A tyrosine in a loop, followed by a methionine and a proline, marks this site on a DUF2247 family protein from Carnobacterium. A largely polar helical surface lies alongside it. The binder is an 89-residue minibinder.

Target sequence: MKLKNVKLTNIRYNWSTIYVGIEEGYFDETVLTDYAIELMEKGEDSDFINELAWGISKDELPEVMLNIKISYLPEIDETKFEWSFENEKLRYVYLSNLKNESKDNQELLNGITQFYDNHNYPEDMIPFINYMPQDSPSNENDMLKKFNEFLKIEKEKLLG

Starting binder: MKLTPEESAILQDFLSKVFELSRETSDPEENRKKVREYAKQAFEKGGIDILRRFKEAIEHHGSIYKVPGVSEEYFADVLEILEELIANQ

All structures and outcomes here come from computation, and none from an assay. Each candidate adds binder mutations to the template, the best design so far, and is compared with it.

## Candidate 1: K33R

Binder Lys33, in helix 2, has no lasting contact with the target. Probably, K33R leaves the binder holding the target about as tightly. Arginine keeps the positive charge and is likewise out of contact. The template is unchanged.

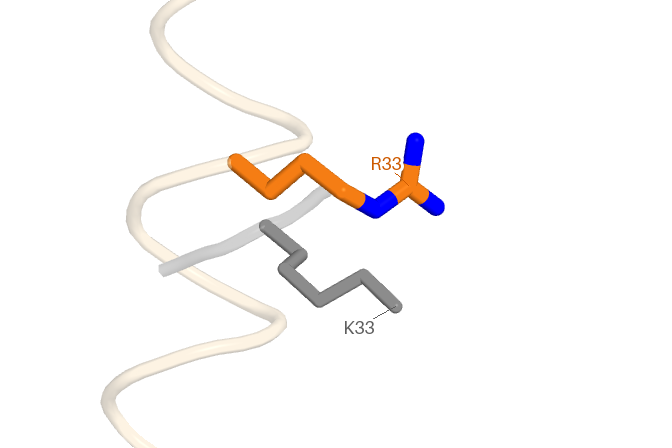
K33R, with no target residue near enough to draw; close-ups show old side chains in gray, new ones in orange and target residues in blue. Dashes in these pictures mark polar contacts in a single prediction; a bond that most other predictions lack is treated as absent in the text.

## Candidate 2: L3N/T4S/Q12Y/S16L

In the binder's N-terminal loop, Leu3 makes backbone hydrogen bonds to target Gln114 and Asn118, and Thr4 grazes Gln114. In helix 1, Gln12 rests against target Thr113 and Tyr131, and Ser16 against Tyr131. The mutant should bind less avidly than the template, and is dropped.

Binder Asn3 bonds only to target Asn118, Ser4 loses contact, Tyr12 trades Thr113 for Asn130, and Leu16 stays on Tyr131. Binder Arg53 also loses its bond to the target Asp117 backbone. A looser hold on the target's helical surface may explain the result, though no mutation is isolated.

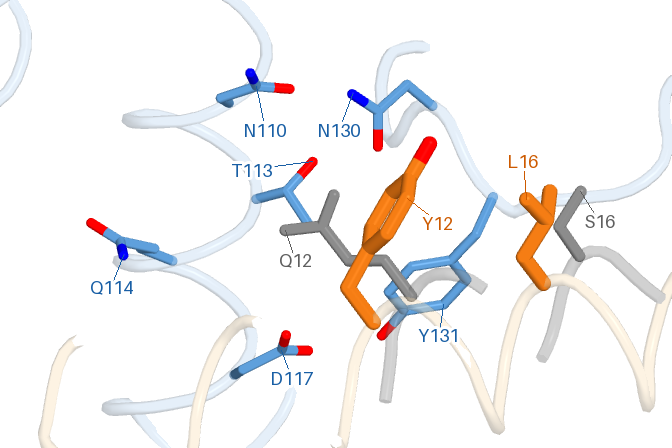
Q12Y and S16L near target Thr113, Asn130 and Tyr131.

## Candidate 3: L3N/S16Y/H61R/Y65V

Alongside Leu3 and Ser16, two further binder residues change. His61, in helix 3, hydrogen-bonds to target Tyr116 and nestles among Tyr116, Tyr121, Tyr131 and Met132. Loop residue Tyr65 bonds to the target Tyr121 backbone and touches Glu123 and Ile126. For predicted binding, the combination is strongly detrimental, and it is discarded.

No reliable binding arrangement emerges. A long, charged arginine may fit poorly in histidine's aromatic niche, but any of the mutations could contribute.

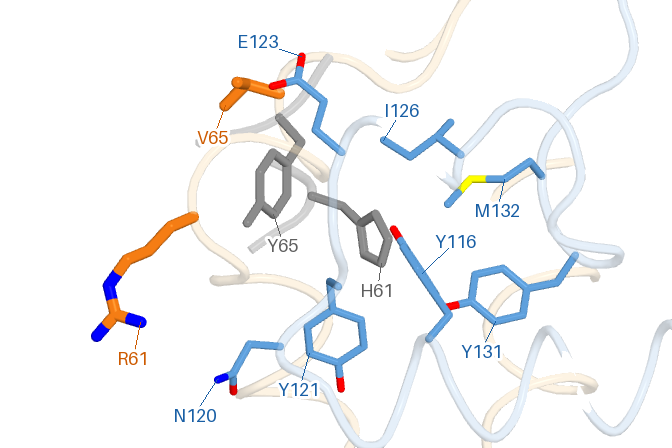
H61R and Y65V laid onto the earlier design's pose, near target Tyr116, Tyr121, Ile126 and Tyr131.

## Candidate 4: L3H

Binder Leu3, whose backbone bonds to target Gln114 and Asn118, now changes alone. In the model, L3H harms binding, so leucine stays.

Histidine leans against target Asp117 and Asn118, but the Gln114 bond disappears, as does the bond from binder Arg53 to Asp117. Both losses also accompany asparagine in candidate 2, suggesting that a polar side chain here shifts the loop.

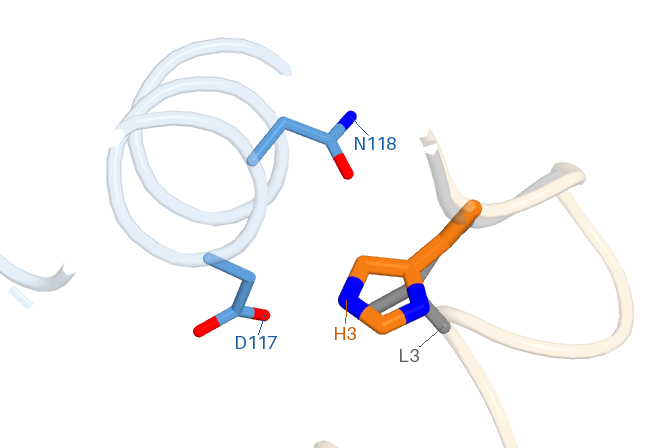
L3H beside target Asp117 and Asn118.

## Candidate 5: K2I/A57S

Binder Lys2 lies against target Asn118 and hydrogen-bonds to His119, while Ala57, in helix 3, touches target Tyr121. Predicted affinity improves with K2I/A57S, and this becomes the template.

Binder Ile2 keeps the Asn118 contact without the His119 bond, and Ser57 only brushes target Tyr121 and Tyr131. A small hydroxyl may suit the edge of these tyrosines, but the contacts do not explain the gain.

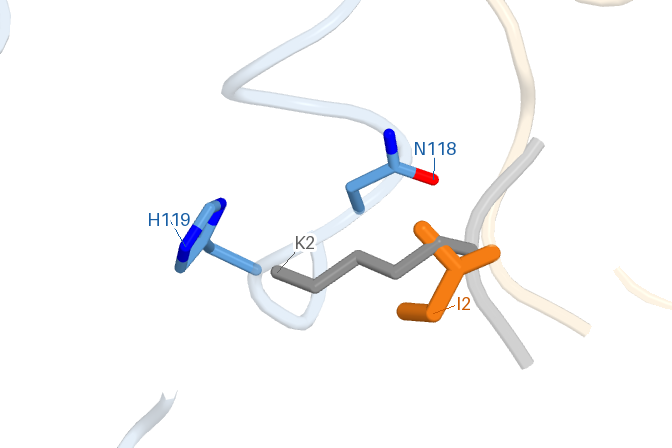
K2I beside target Asn118 and His119.

## Candidate 6: E56H

Binder Glu56, in helix 3, hydrogen-bonds to target Tyr121. Against the template, E56H is computed to bind more weakly and is set aside.

Histidine touches the tyrosine without bonding to it. A carboxylate is a good acceptor for a phenolic hydroxyl, and simple contact apparently does not replace it.

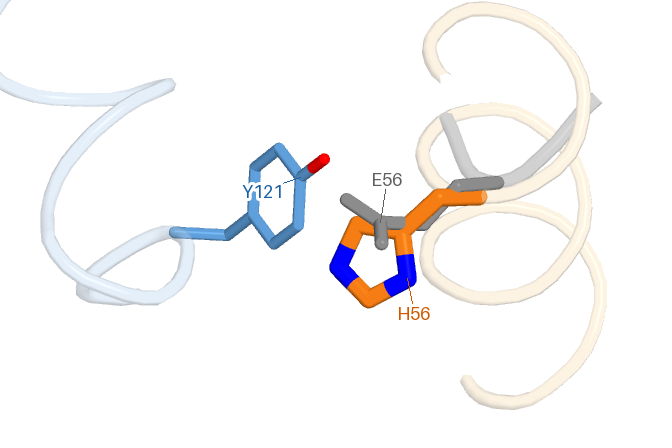
E56H beside target Tyr121.

## Candidate 7: L3N/L15N/F19I/H61Y

In binder helix 1, Leu15 contacts target Tyr131, and Phe19 covers Tyr131 and Pro133. Leu3 bonds through its backbone, and His61 sits among the target's tyrosines. Probably, these mutations leave the binder attached far less tightly, and the template stands.

The complex cannot be modelled with confidence. Changing several neighbors of target Tyr131 at once plausibly dismantles its enclosure, although the individual effects cannot be separated.

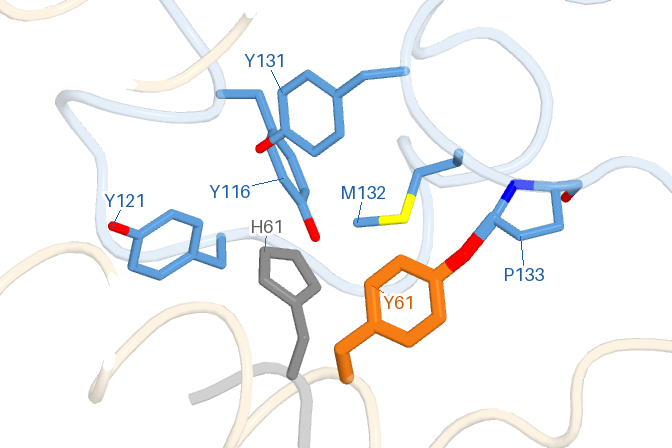
H61Y near target Tyr116, Tyr121, Tyr131 and Met132.

## Candidate 8: A87G

Binder Ala87, near the end of helix 4, is clear of the target. The A87G mutant should bind much as the template does, and is not adopted. Glycine also makes no contact, and its weak helix propensity presumably costs little so near the terminus.

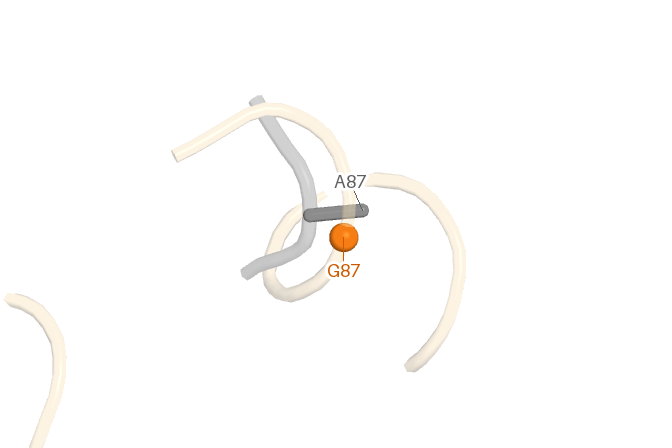
A87G, with no target residue close enough to draw.

## Candidate 9: F19V

Binder Phe19 spans target Tyr131 and Pro133. For modelled binding, F19V is detrimental, so phenylalanine remains.

Valine reaches only the proline, and binder Gln12 also loses touch with target Tyr131. A broad aromatic ring seems able to cover both target rings where a short, branched side chain cannot.

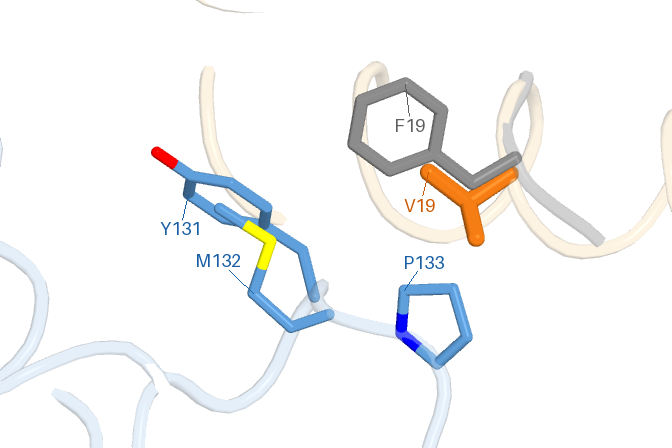
F19V facing target Tyr131, Met132 and Pro133.

## Candidate 10: F54I

Binder Phe54, in helix 3, has no persistent target contact. F54I benefits predicted binding and is carried forward as the template.

Isoleucine also stays off the target, and binder Leu11 eases away from target Asp117. The contacts offer no explanation; an adjustment of the binder's own helix packing is one possibility.

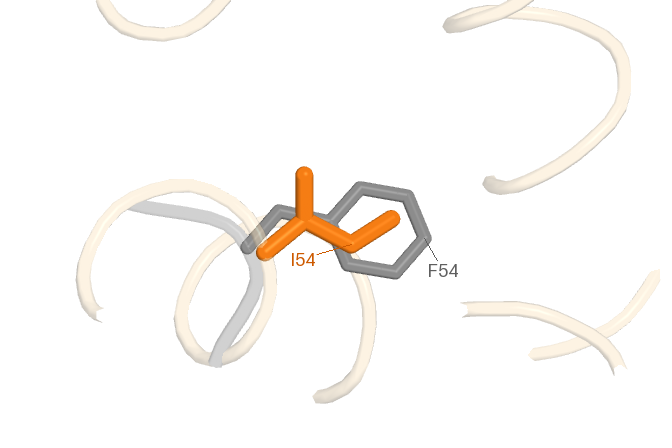
F54I, with no target residue within drawing range.

## Candidate 11: I2V/L11F

Binder Ile2 rests on target Asn118, and Leu11, in helix 1, skims Asp117 and Tyr131. Computed affinity worsens with I2V/L11F, and neither is kept.

Binder Val2 largely withdraws from target Asn118, whereas Phe11 presses against Asp117 and Tyr131. The added contact brings no net benefit, perhaps because the ring crowds an acidic side chain or because valine is too short.

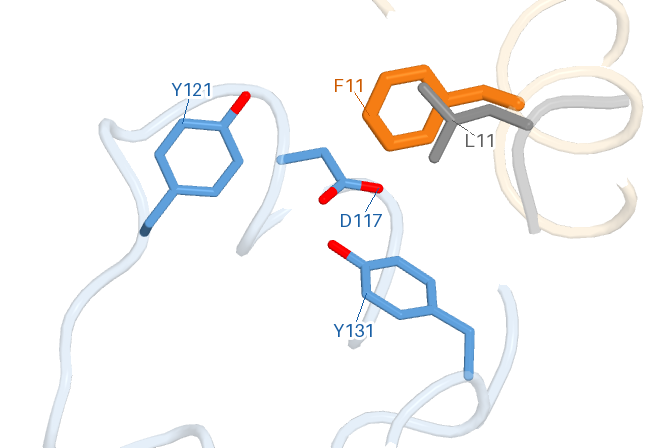
L11F near target Asp117, Tyr121 and Tyr131.

## Candidate 12: M1S/L3V/L11I/R23I

Binder Met1 grazes target Asn118, Leu3 makes its backbone bonds, and Leu11 skims Asp117 and Tyr131. Arg23, in helix 1, bonds to the target Gln134 backbone. Relative to the template, predicted binding is far weaker, and the candidate is dropped.

Binder Ser1 and Val3 preserve the earlier contacts, Ile11 leaves target Tyr131, and Ile23 exchanges the Gln134 bond for contact with Pro133. Binder Arg53 loses its bond to target Tyr121. That loss may matter, but these modest shifts do not clearly account for so large a decline.

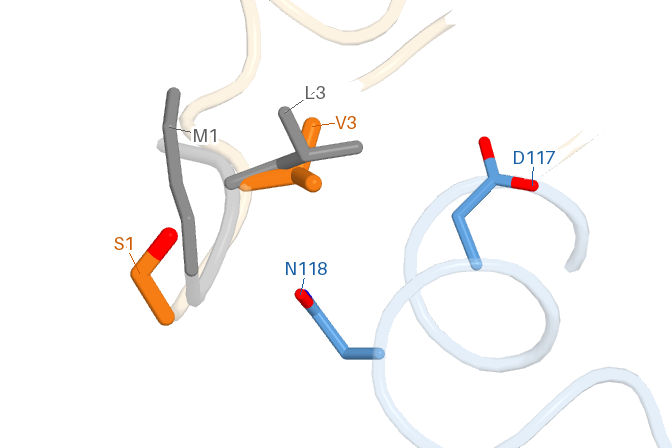
L3V and M1S near target Asp117 and Asn118.

## Candidate 13: I2F/S8A/L11E/L15E

Binder Ile2 touches target Asn118, Ser8 in helix 1 touches Gln114, Leu11 skims Asp117 and Tyr131, and Leu15 meets Tyr131. Probably, this set leaves the binder much less tightly bound, and it is not retained.

The prediction settles on no dependable pose. Glutamates would put negative charge near target Asp117 and replace nonpolar cover on Tyr131, a plausible cause that is not tested separately.

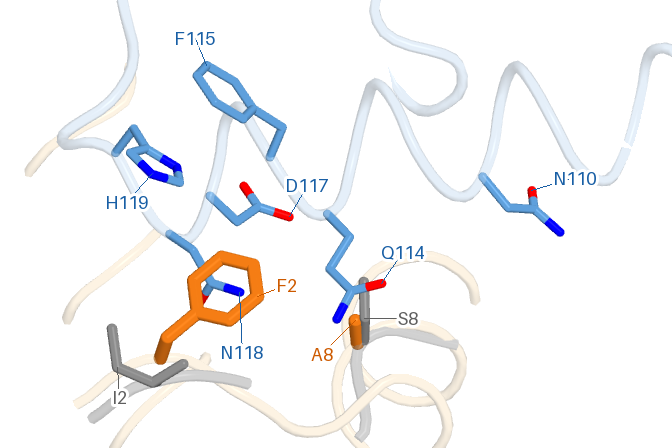
S8A and I2F laid onto the earlier design's pose, near target Gln114, Asp117 and Asn118.

## Candidate 14: L15G

Binder Leu15 lies against target Tyr131. The L15G mutant should bind less avidly than the template, so leucine is kept.

Glycine hardly reaches the ring, and binder His61 loses contact with it too. Removing the side chain probably opens a gap beside the tyrosine and may also loosen helix 1.

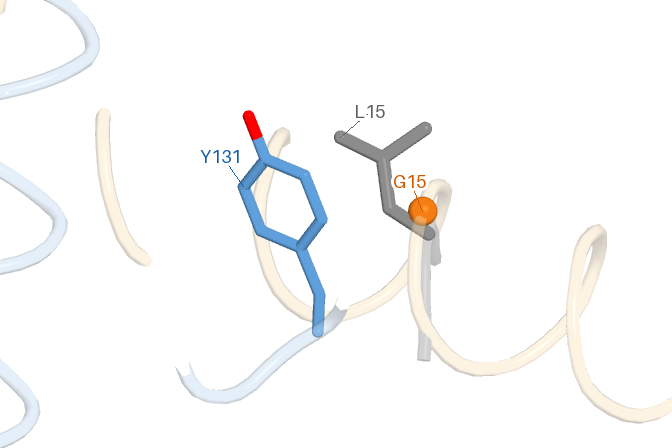
L15G beside target Tyr131.

## Candidate 15: A9L/E20Q/R23Q/Y65G

Binder Ala9 and Glu20, both in helix 1, make no regular target contact. Arg23 bonds to the target Gln134 backbone, and Tyr65 touches Glu123 and Ile126. For predicted binding, the combination is beneficial, and it becomes the template.

Binder Leu9 reaches target Asn110, Gln23 settles against Pro133, and Gln20 and Gly65 are out of contact. Binder Lys66 now lies against target Glu123 and Ile126. Glycine may let the loop bring this lysine toward the acidic residue, but the gain belongs to the set as a whole.

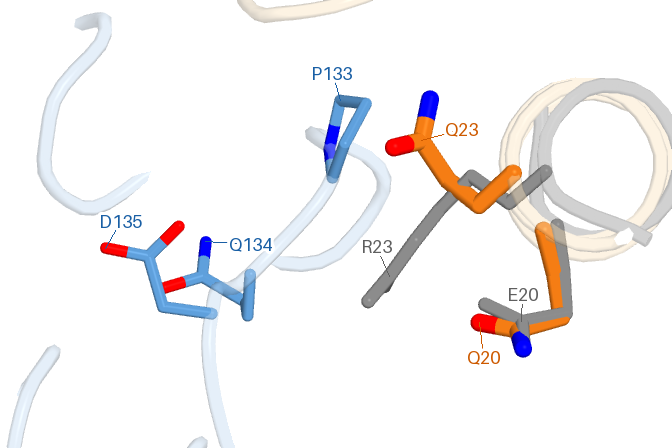
R23Q and E20Q near target Pro133, Gln134 and Asp135.

## Candidate 16: S8P

Binder Ser8, early in helix 1, contacts target Gln114. S8P is very harmful to modelled binding and is discarded.

Proline still touches target Gln114, but binder Ile2 leaves Asn118 and Leu3 loses its backbone bonds. Rigid and lacking an amide hydrogen, proline probably distorts the start of the helix and displaces the preceding loop.

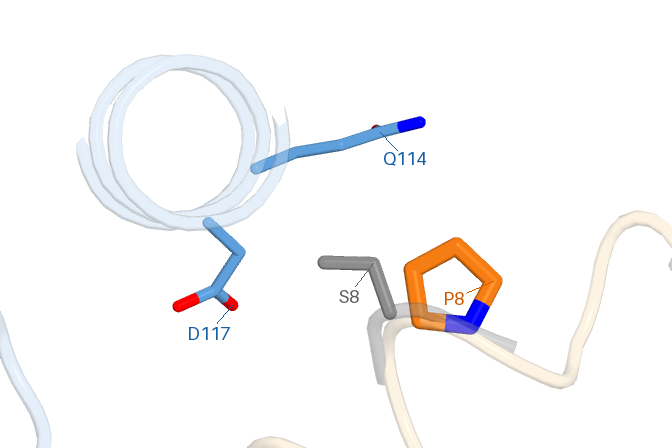
S8P near target Gln114 and Asp117.

## Candidate 17: I2K

Binder Ile2 rests on target Asn118, and I2K restores the starting residue. Expected affinity is roughly maintained, and the template keeps isoleucine.

Lysine makes the same contact, presumably through its aliphatic stem. This hints that A57S supplied the gain in candidate 5, though the background has since changed.

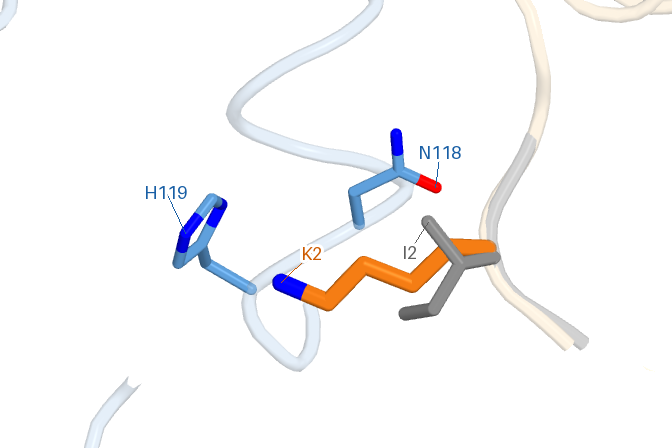
I2K beside target Asn118 and His119.

## Candidate 18: L9H/L15M

Binder Leu9 touches target Asn110, and Leu15 touches Tyr131. Compared with the template, predicted binding of L9H/L15M is about equivalent, so it is not adopted.

Binder His9 loses contact, while Met15 stays on target Tyr131. Unless the effects cancel, the Asn110 contact is dispensable and methionine supplies enough nonpolar bulk at position 15.

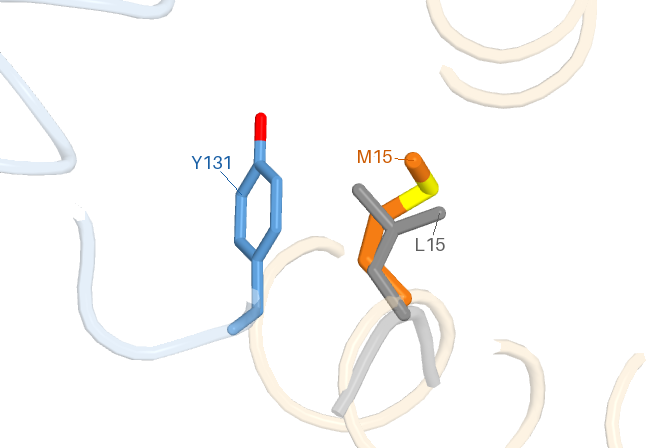
L15M beside target Tyr131.

## The resulting design

The best design is candidate 15, carrying K2I/A9L/E20Q/R23Q/F54I/A57S/Y65G. Its interface is modelled with confidence, and it is predicted to bind far better than the starting binder.

Final binder: MILTPEESLILQDFLSKVFQLSQETSDPEENRKKVREYAKQAFEKGGIDILRRIKESIEHHGSIGKVPGVSEEYFADVLEILEELIANQ

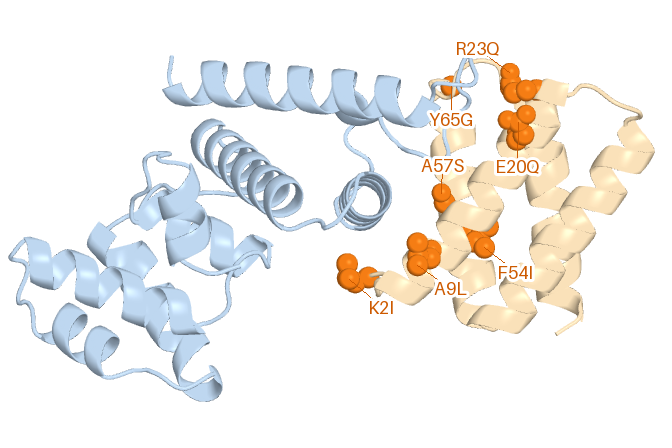
The final complex, with the target pale blue, the binder pale orange and side chains that differ from the start as orange spheres.

## What the target wants

The predictions favor enclosing target Tyr131 with binder Gln12, Leu15, Ser16, Phe19 and His61. Position 15 suits a sizeable nonpolar side chain, leucine or methionine, and position 19 an aromatic ring that also reaches target Pro133. Around target Tyr116 and Tyr121, they favor keeping the hydrogen-bonding binder residues Arg53, Glu56 and His61, although only Glu56 is tested alone.

On the target's helical surface, the models favor binder Leu3, with its backbone bonded to target Gln114 and Asn118, and an undistorted start to helix 1. Binder position 2 accepts isoleucine or lysine. Isoleucine at 54 is favored without touching the target, while serine at 57 and glycine at 65 are supported only in combination.

The predictions argue against proline at binder position 8, polar replacements at 3, and shrinking 15 or 19. Acidic residues at 11 and 15 and larger residues at 61 also appear unfavorable, though that evidence comes only from combined mutations.